# Designing a minibinder for a DUF6927 protein

The target is a DUF6927 domain-containing protein from Rhodobacterales.

Target sequence: MGWLFNNRVPADIRAEIERLCTHNDEERSTRPIRICRDGSIWTVAAEMTLKNGSEVPDGYQPDENGKFTFGAVFRTRKDHGGWGYRLDEENVGPEFARAPKSLIDILSPTSSDWANSWRKRCLENAARRARRLKDGDVIRLDQALEFNDGRKRKHFKVIIEKPQGYTRARTVFQCVETGVTCRISGFRRRAWDAMSPVGDPTEAKAATGLEKGN

Starting binder sequence: MELTREEDLALLRKQIKNYRDVLADALAGRTSPFGAIVFEKQFEDFLEEAKRLRRKWPGDPEIEKEIEKARRVGEAVLEQLEINKEERRRR

This is the structural model for those sequences.
């Protein structure tokens, strides 16, 4: 399902998420369990309790009390001032896969490919956020950056520098192909992978010969 | 600051597009019970917003036309969500 947007951002976003996720009728109830925020993205783990033969969402297996926990994503639209959500852990772009591991860990199992893809991406992004970038690391962005020459590049070397007279170290990125240094806007929200030092993860030149004493 | 008339119309037209997208998903069976809950609550919010817009732009035929379009599509979504629920119960 696409984003459901209202044309107003709520004054109290947490309270609005609680309102939207709190429901009780003859068929089911819902309540929020955990609400996490990352900038304009809010991720919720909510519990559904099914009553008397009510519809079970695809791929969930409610427990003996008719309960299961699912995820939802809410955001503000910067360009419209609106408030929107995306349904049921749907696989959206990497900027929306921001749930922490602690939220993913409390979700009930599901057979939904969309939900499982989103959970996997959240865990990958959480792992990247927990990893400190080191000077000299090489990364590959999932979504390439377009440069002024019209070419797209996705491989970058991390440069951590503290210029003289500055109080904080800064991270800049050097395009592997061109050597040109840049900053990457919104890097914390971007999906990326660490690159193998030898370019092929199945080869370990130094470790294979020495480690086993072949 | 308060939105202009043209800004309010633009947001109404975007709401209509959003509701048509939801209707397409509902017709294809790509909806969930939680999605239905959130839609129902947000549609109630739209109906309150429509009252506010009618007071803000009284007698405006274009505003009224776009409000009625959004309302009709939203009602169609509710009807289809109910149809989908009944079909799943029979299985």
């Amino acid at each position: 399902m696409g984003w459901l947007f209202n044309n107003r951002v709520p004054a109290d976003i947490r309270a609005e998420i609680e309102r939207l996720c709190t429901h009780n009728d003859e068929e089911r109830s819902t309540r929020p369990i955990r609400i996490c925020r990352d900038g304009s993205i809010w991720t919720v783990a909510a519990e559904m309790t099914l009553k008397n033969g009510s519809e079970v969402p695809d791929g969930y297996q409610p427990d003996e009390n008719g309960k299961f926990t699912f995820g939802a994503v809410f955001r503000t639209r910067k360009d419209h001032g609106g408030w929107g959500y995306r349904l049921d852990e749907e696989n959206v772009g990497p900027e929306f896969a921001r749930a922490p591991k602690s939220l993913i860990d409390i979700l009930s199992p599901t057979s939904s490919d969309w939900a499982n893809s989103w959970r996997k991406r959240c865990l990958e992004n959480a792992a990247r956020r927990a990893r400190r970038l080191k000077d000299g690391d090489v990364i590959r962005l999932d979504q390439a950056l377009e440069f002024n020459d019209g070419r797209k590049r996705k491989h970058f070397k991390v440069i951590i520098e503290k210029p003289q007279g500055y109080t904080r170290a800064r991270t800049v990125f050097q395009c592997v192909e061109t050597g040109v240094t840049c900053r990457i806007s919104g890097f914390r929200r971007r999906a990326w992978d660490a690159m193998s030092p030898v370019g092929d993860p199945t080869e370990a030149k130094a470790a294979t010969g020495l480690e086993k004493g072949n | 600051m308060e939105l202009t008339r043209e800004e309010d119309l633009a947001l109404l037209r975007k709401q209509i597009k959003n509701y048509r997208d939801v209707l397409a998903d509902a017709l294809a069976g790509r909806t969930s019970p939680f999605g239905a809950i959130v839609f129902e609550k947000q549609f109630e919010d739209f109906l309150e917003e429509a009252k506010r817009l009618r007071r803000k732009w009284p007698g405006d035929p274009e505003i009224e036309k776009e409000i009625e379009k959004a309302r009709r599509v939203g009602e169609a979504v509710l009807e289809q969500l109910e149809i989908n629920k009944e079909e799943r119960r029979r299985r």

Every structure here, and every gain, loss or lack of change in binding, is computed rather than measured.

## The first helix and the central helix

Q: The starting binder is our first reference. Its Q15 hydrogen-bonds to the backbone of target F5. What does Q15I do?

A: Predicted binding is essentially unchanged, so the reference stays. Isoleucine cannot make that side-chain bond and only grazes target L4 and N6, while the binder shifts position. The contacts don't explain why this is tolerated.

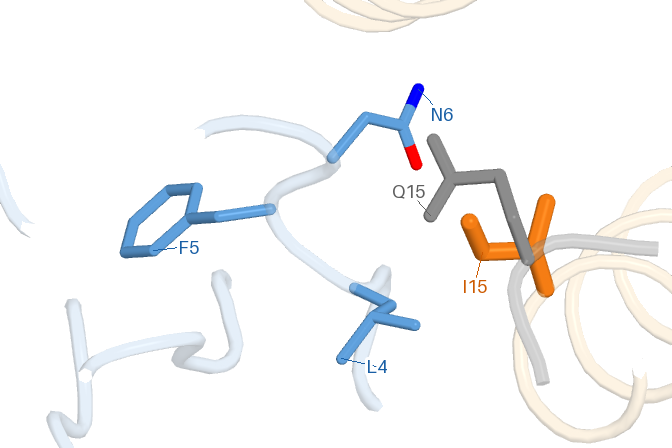
Q15I near target L4, F5 and N6, with the old side chain gray, the new one orange and target residues blue. Dashes in these pictures mark polar contacts in a single prediction; a bond that most other predictions lack is treated as absent in the text.

Q: On the binder's central helix, F34 sits against target C21, F70 and L87, while D45 forms a salt bridge with target R19, close to E16. How does F34R+D45N fare?

A: It is predicted to diminish binding sharply and is dropped. No reliable bound arrangement emerges. Putting a charge into a hydrophobic pocket is a plausible cause, though neutralizing D45 could also matter.

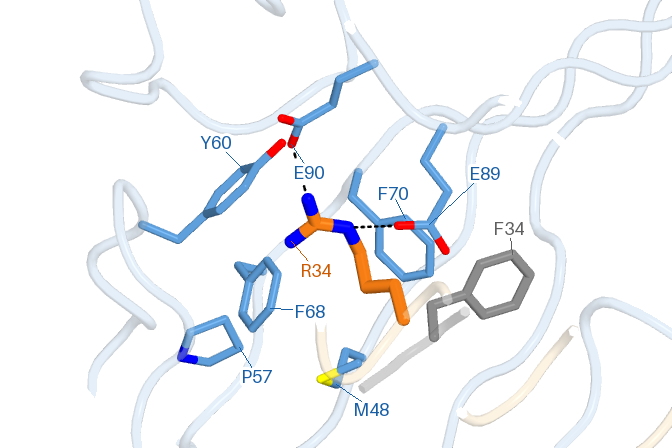
F34R with target residues including M48, Y60, F70 and E89.

Q: Binder R30 brushes target M1, P33 rests on target R28 and P57, and V38 meets target Y85. What about R30L+P33N+V38G?

A: Predicted binding diminishes greatly, and the reference stands. The binder shifts, and the new residues make only glancing contacts. Losing proline near the helix's start and adding flexible glycine within it may unsettle this segment.

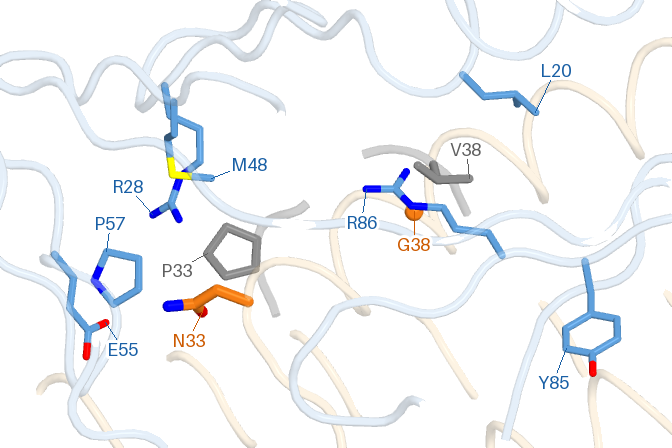
P33N and V38G with target residues including R28, P57, Y85 and R86.

## The N-terminal loop

Q: Binder L3 has no lasting contact with the target. What happens with L3K?

A: This substitution is predicted to boost binding, and the candidate becomes the reference. K3 lies against target N7 and G81 and hydrogen-bonds to their backbones. Lysine's long, amine-tipped side chain probably provides a polar tether that leucine cannot.

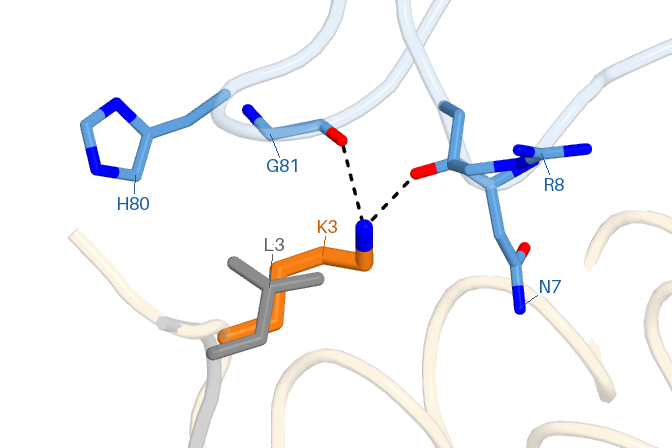
L3K beside target N7, R8, H80 and G81.

Q: Binder K3 now holds target N7 and G81, and R88, on the third helix, forms a salt bridge with target E55. What follows from K3A+R88W?

A: The pair is predicted to diminish binding and is discarded. A3 loses the tether, while W88 touches target E55 without pairing charges. Either loss could be responsible.

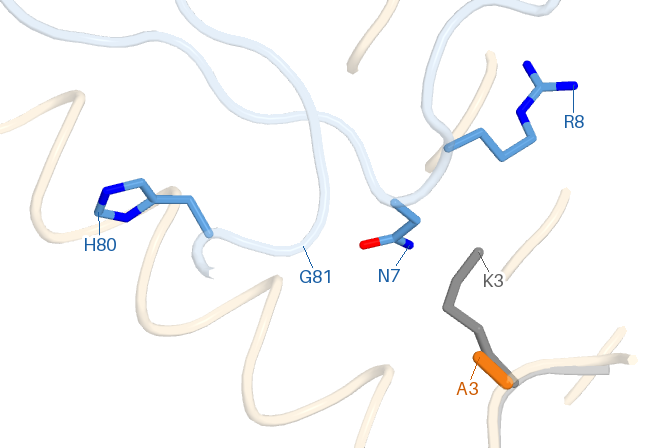
K3A beside target N7, R8, H80 and G81.

## The hydrophobic pocket and its neighbors

Q: Binder N18 contacts target W3 and F5, and Q42 meets target L4, F5 and N6, both using hydrogen bonds. Binder F34 nestles among target C21, T30, F70, A72, F74 and L87. How does N18D+F34L+Q42E compare?

A: It is predicted to diminish binding severely and is not kept. L34 retains only target F70 and L87. The bonds to the target's W3 and F5 backbone vanish, although E42 finds one with target Y85. Carboxylates cannot donate hydrogen bonds as amides do, which may compound the poorer pocket filling.

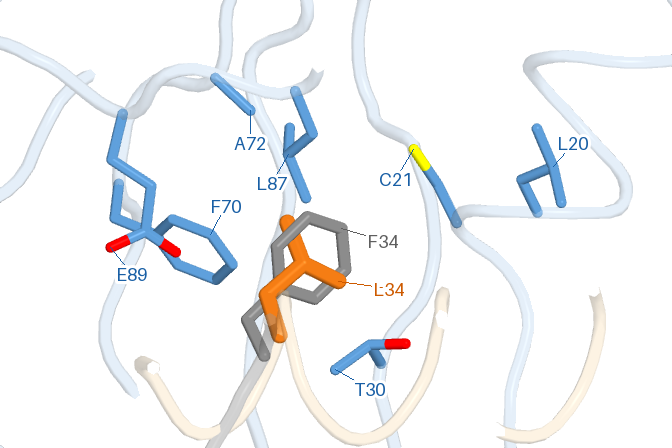
F34L among target residues including C21, F70 and L87.

Q: What does F34L do alone, replacing the ring in that same pocket?

A: Predicted binding diminishes, though less than with all three substitutions, so F34 stays. Leucine again reaches only target F70 and L87, suggesting that the broad aromatic ring fills the site better.

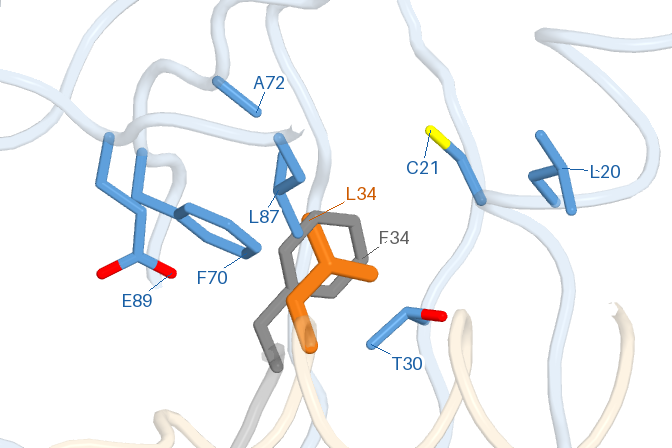
F34L with target pocket residues including T30, F70, A72 and L87.

Q: Binder V38, a helical turn along, touches target Y85 and L87. What is the effect of V38L?

A: It is predicted to diminish binding, and valine is retained. Leucine keeps target L87 but trades Y85 for L20. The longer side chain may fit this space less comfortably.

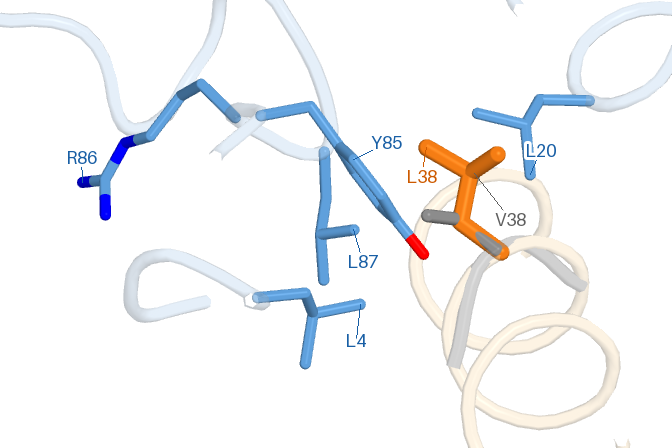
V38L near target residues including L20, Y85 and L87.

Q: Binder N18 and Q42 bond to the target backbone at W3 and F5, while V38 leans on target Y85 and L87. What comes of N18V+V38K+Q42W?

A: Modelled binding diminishes drastically, leaving the reference in place. The complex is too uncertain to assign contacts. Lost hydrogen bonds, a buried charge and tryptophan's bulk are all possible causes.

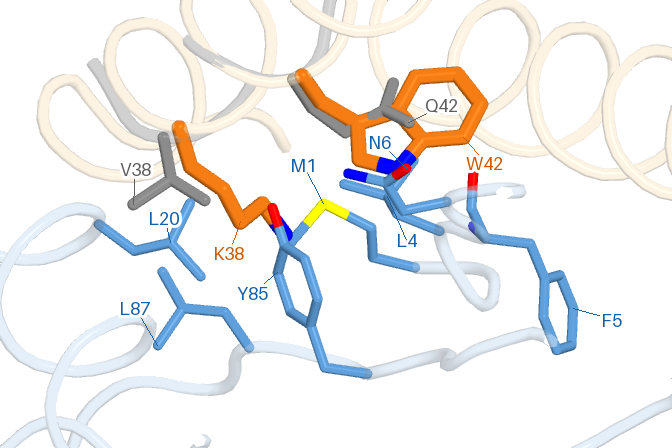
V38K and Q42W with target residues including L4, L20, Y85 and L87.

Q: Binder D25 skims target M1 and G2, and F34 occupies the pocket. How about D25E+F34Y?

A: This candidate is predicted to diminish binding and is set aside. E25 gains a bond to the target's G2 backbone and a salt bridge with its R86, while Y34 keeps most pocket contacts but loses target F74. The added hydroxyl may suit the pocket poorly, though neither substitution is tested alone.

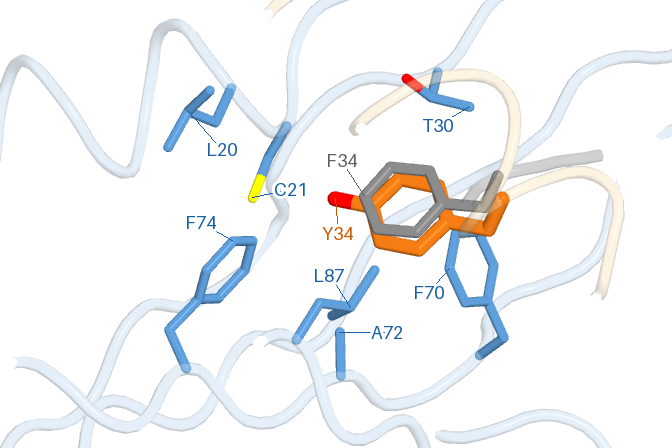
F34Y among target residues including C21, F70, F74 and L87.

## The rim and the core

Q: Binder E49 hydrogen-bonds to target N7, and K85 pairs with target E27. Where does E49Q+K85A land?

A: Binding is predicted to hold level, and the reference is unchanged. Q49 bonds to the target backbone at F5 and N7, while A85 gives up the salt bridge. The effects may cancel, or both may be small.

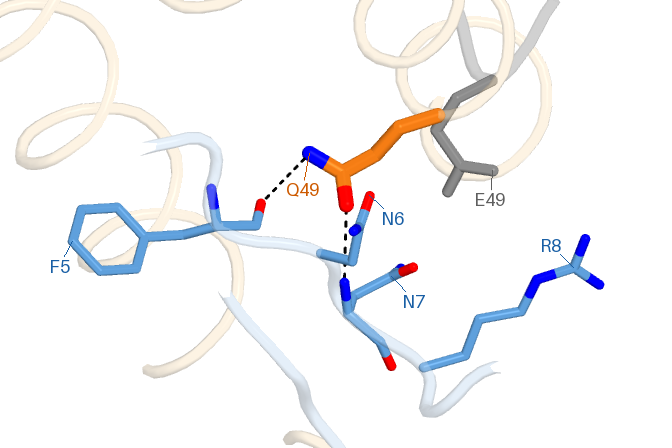
E49Q alongside target F5, N6, N7 and R8.

Q: Binder F34 fills the pocket, while Q42 touches target L4 and bonds to F5 and N6. What does F34M+Q42L bring?

A: Together they are predicted to diminish binding, so the candidate is dropped. M34 misses target A72 and F74, and L42 exchanges hydrogen bonds for nonpolar contact with target L4, L20 and Y85. Incomplete pocket filling, as with F34L, is a possible explanation.

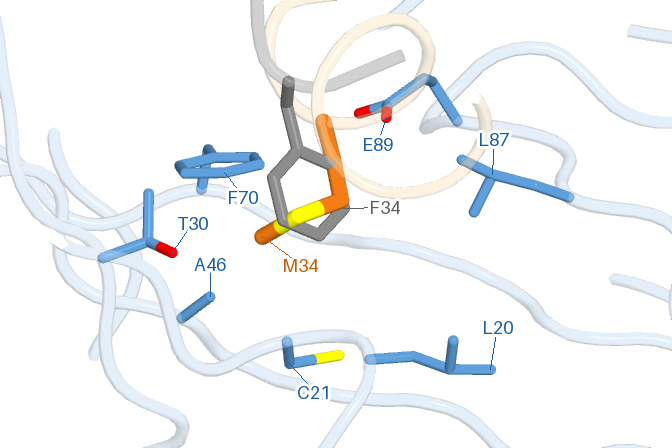
F34M with target residues including C21, T30, F70 and L87.

Q: On the first helix, binder L11 touches target N7, and on the third, R89 forms a salt bridge with target E27. What results from L11F+R89K?

A: The combination is predicted to boost binding and becomes the reference, with K3 carried along. F11 spreads across target F5, N6 and N7, and K89 preserves the salt bridge. The ring's wider coverage is a plausible reason, but its contribution is not isolated.

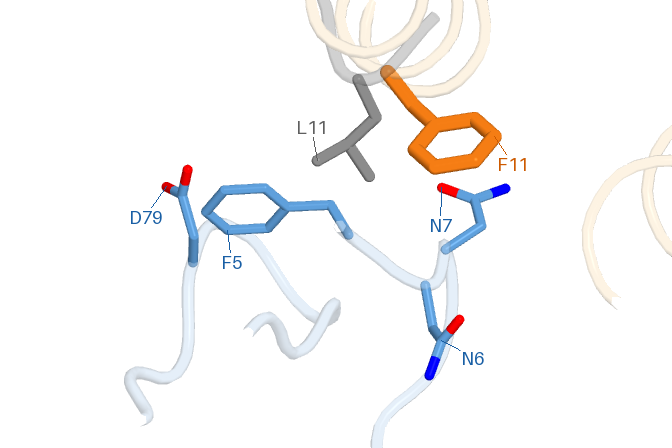
L11F near target F5, N6, N7 and D79.

Q: Binder K3 engages target N7, H80 and G81, F39 covers target M1 and L4, and K85 pairs with target E27. How does K3R+F39Y+K85R do?

A: Predicted binding stays about the same, and none is adopted. R3 still bonds to target N7 and H80, Y39 keeps target L4 but loses M1, and R85 maintains the salt bridge. Similar side chains seem to do similar jobs here.

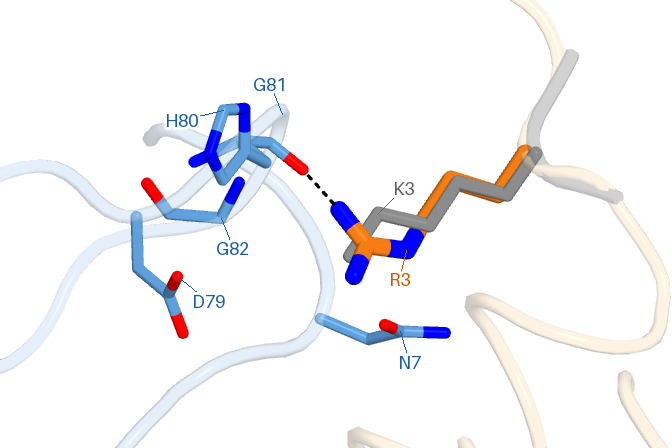
K3R near target residues including N7, H80 and G81.

Q: Binder Y19 rests against target L4, and F34 sits in the pocket, now also touching target E89. What about Y19H+F34M?

A: Diminished binding is predicted, so the reference holds. H19 has no stable partner, and M34 reaches only target C21, F70 and L87. Reduced nonpolar contact at either site could account for it.

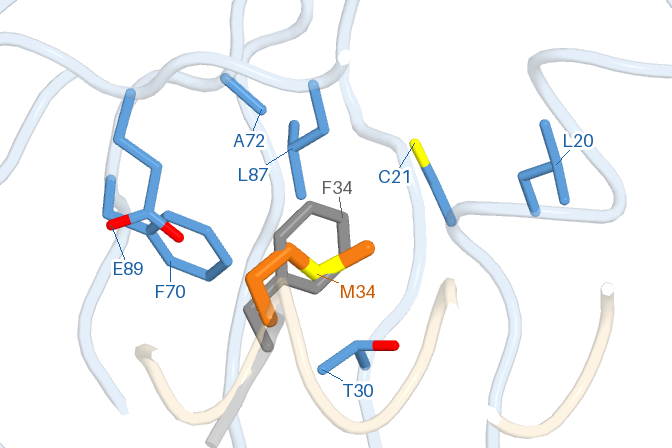
F34M amid target residues including C21, F70, A72 and E89.

Q: Binder K14 touches target F5 and pairs with D79, loop residue T31 has no consistent partner, and Q42 meets target L4 and bonds to the F5 backbone. What does K14F+T31I+Q42L do?

A: It is predicted to boost binding, and all three substitutions enter the reference. F14 lies against target F5, D79 and H80, I31 reaches target M1, and L42 settles among target L4, L20 and Y85. Added nonpolar contact appears to outweigh the lost polar bonds, though individual contributions cannot be separated.

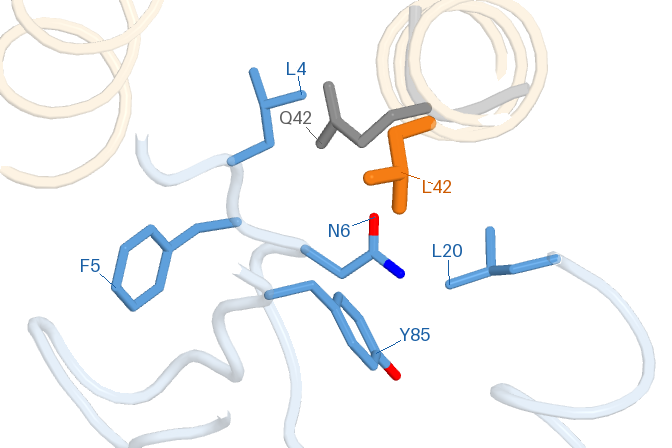
Q42L with target L4, F5, N6, L20 and Y85.

## The whole interface

The best design carries L3K+L11F+K14F+T31I+Q42L+R89K. Its interface is modelled with confidence, and its predicted binding is far stronger than the starting binder's.

Final sequence: MEKTREEDLAFLRFQIKNYRDVLADALAGRISPFGAIVFEKLFEDFLEEAKRLRRKWPGDPEIEKEIEKARRVGEAVLEQLEINKEERKRR

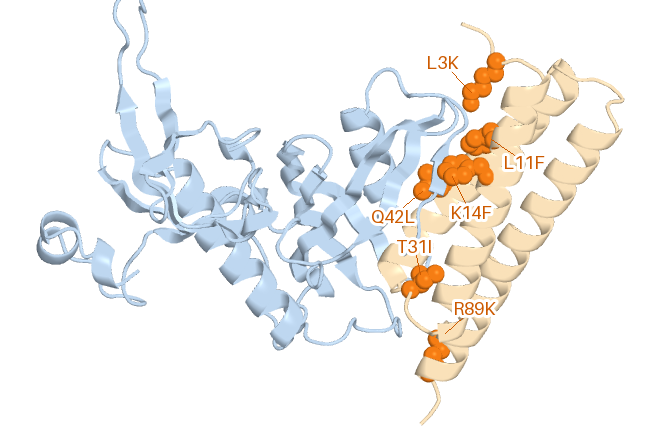
The final complex, with the target pale blue, the binder pale orange and side chains that differ from the start as orange spheres.

The predictions favor a hydrophobic face on the binder's central helix. Phenylalanine at 34 suits the pocket around target C21, F70 and L87, and compact valine is preferred at 38. Leucine alone at either position diminishes predicted binding, as does every combination that alters them, so smaller or polar replacements at 34, and glycine, extra bulk or charge at 38, look best avoided.

Around that core, the predictions favor covering the target's N-terminal stretch, M1 to N7. Binder position 3 suits a long hydrogen-bond donor, lysine or probably arginine. Phenylalanines at 11 and 14, isoleucine at 31 and leucine at 42 are favored too, though only ever tested in groups. Acidic residues at 18 and 42, or tryptophan at 42, appear only in poorly faring combinations and deserve caution.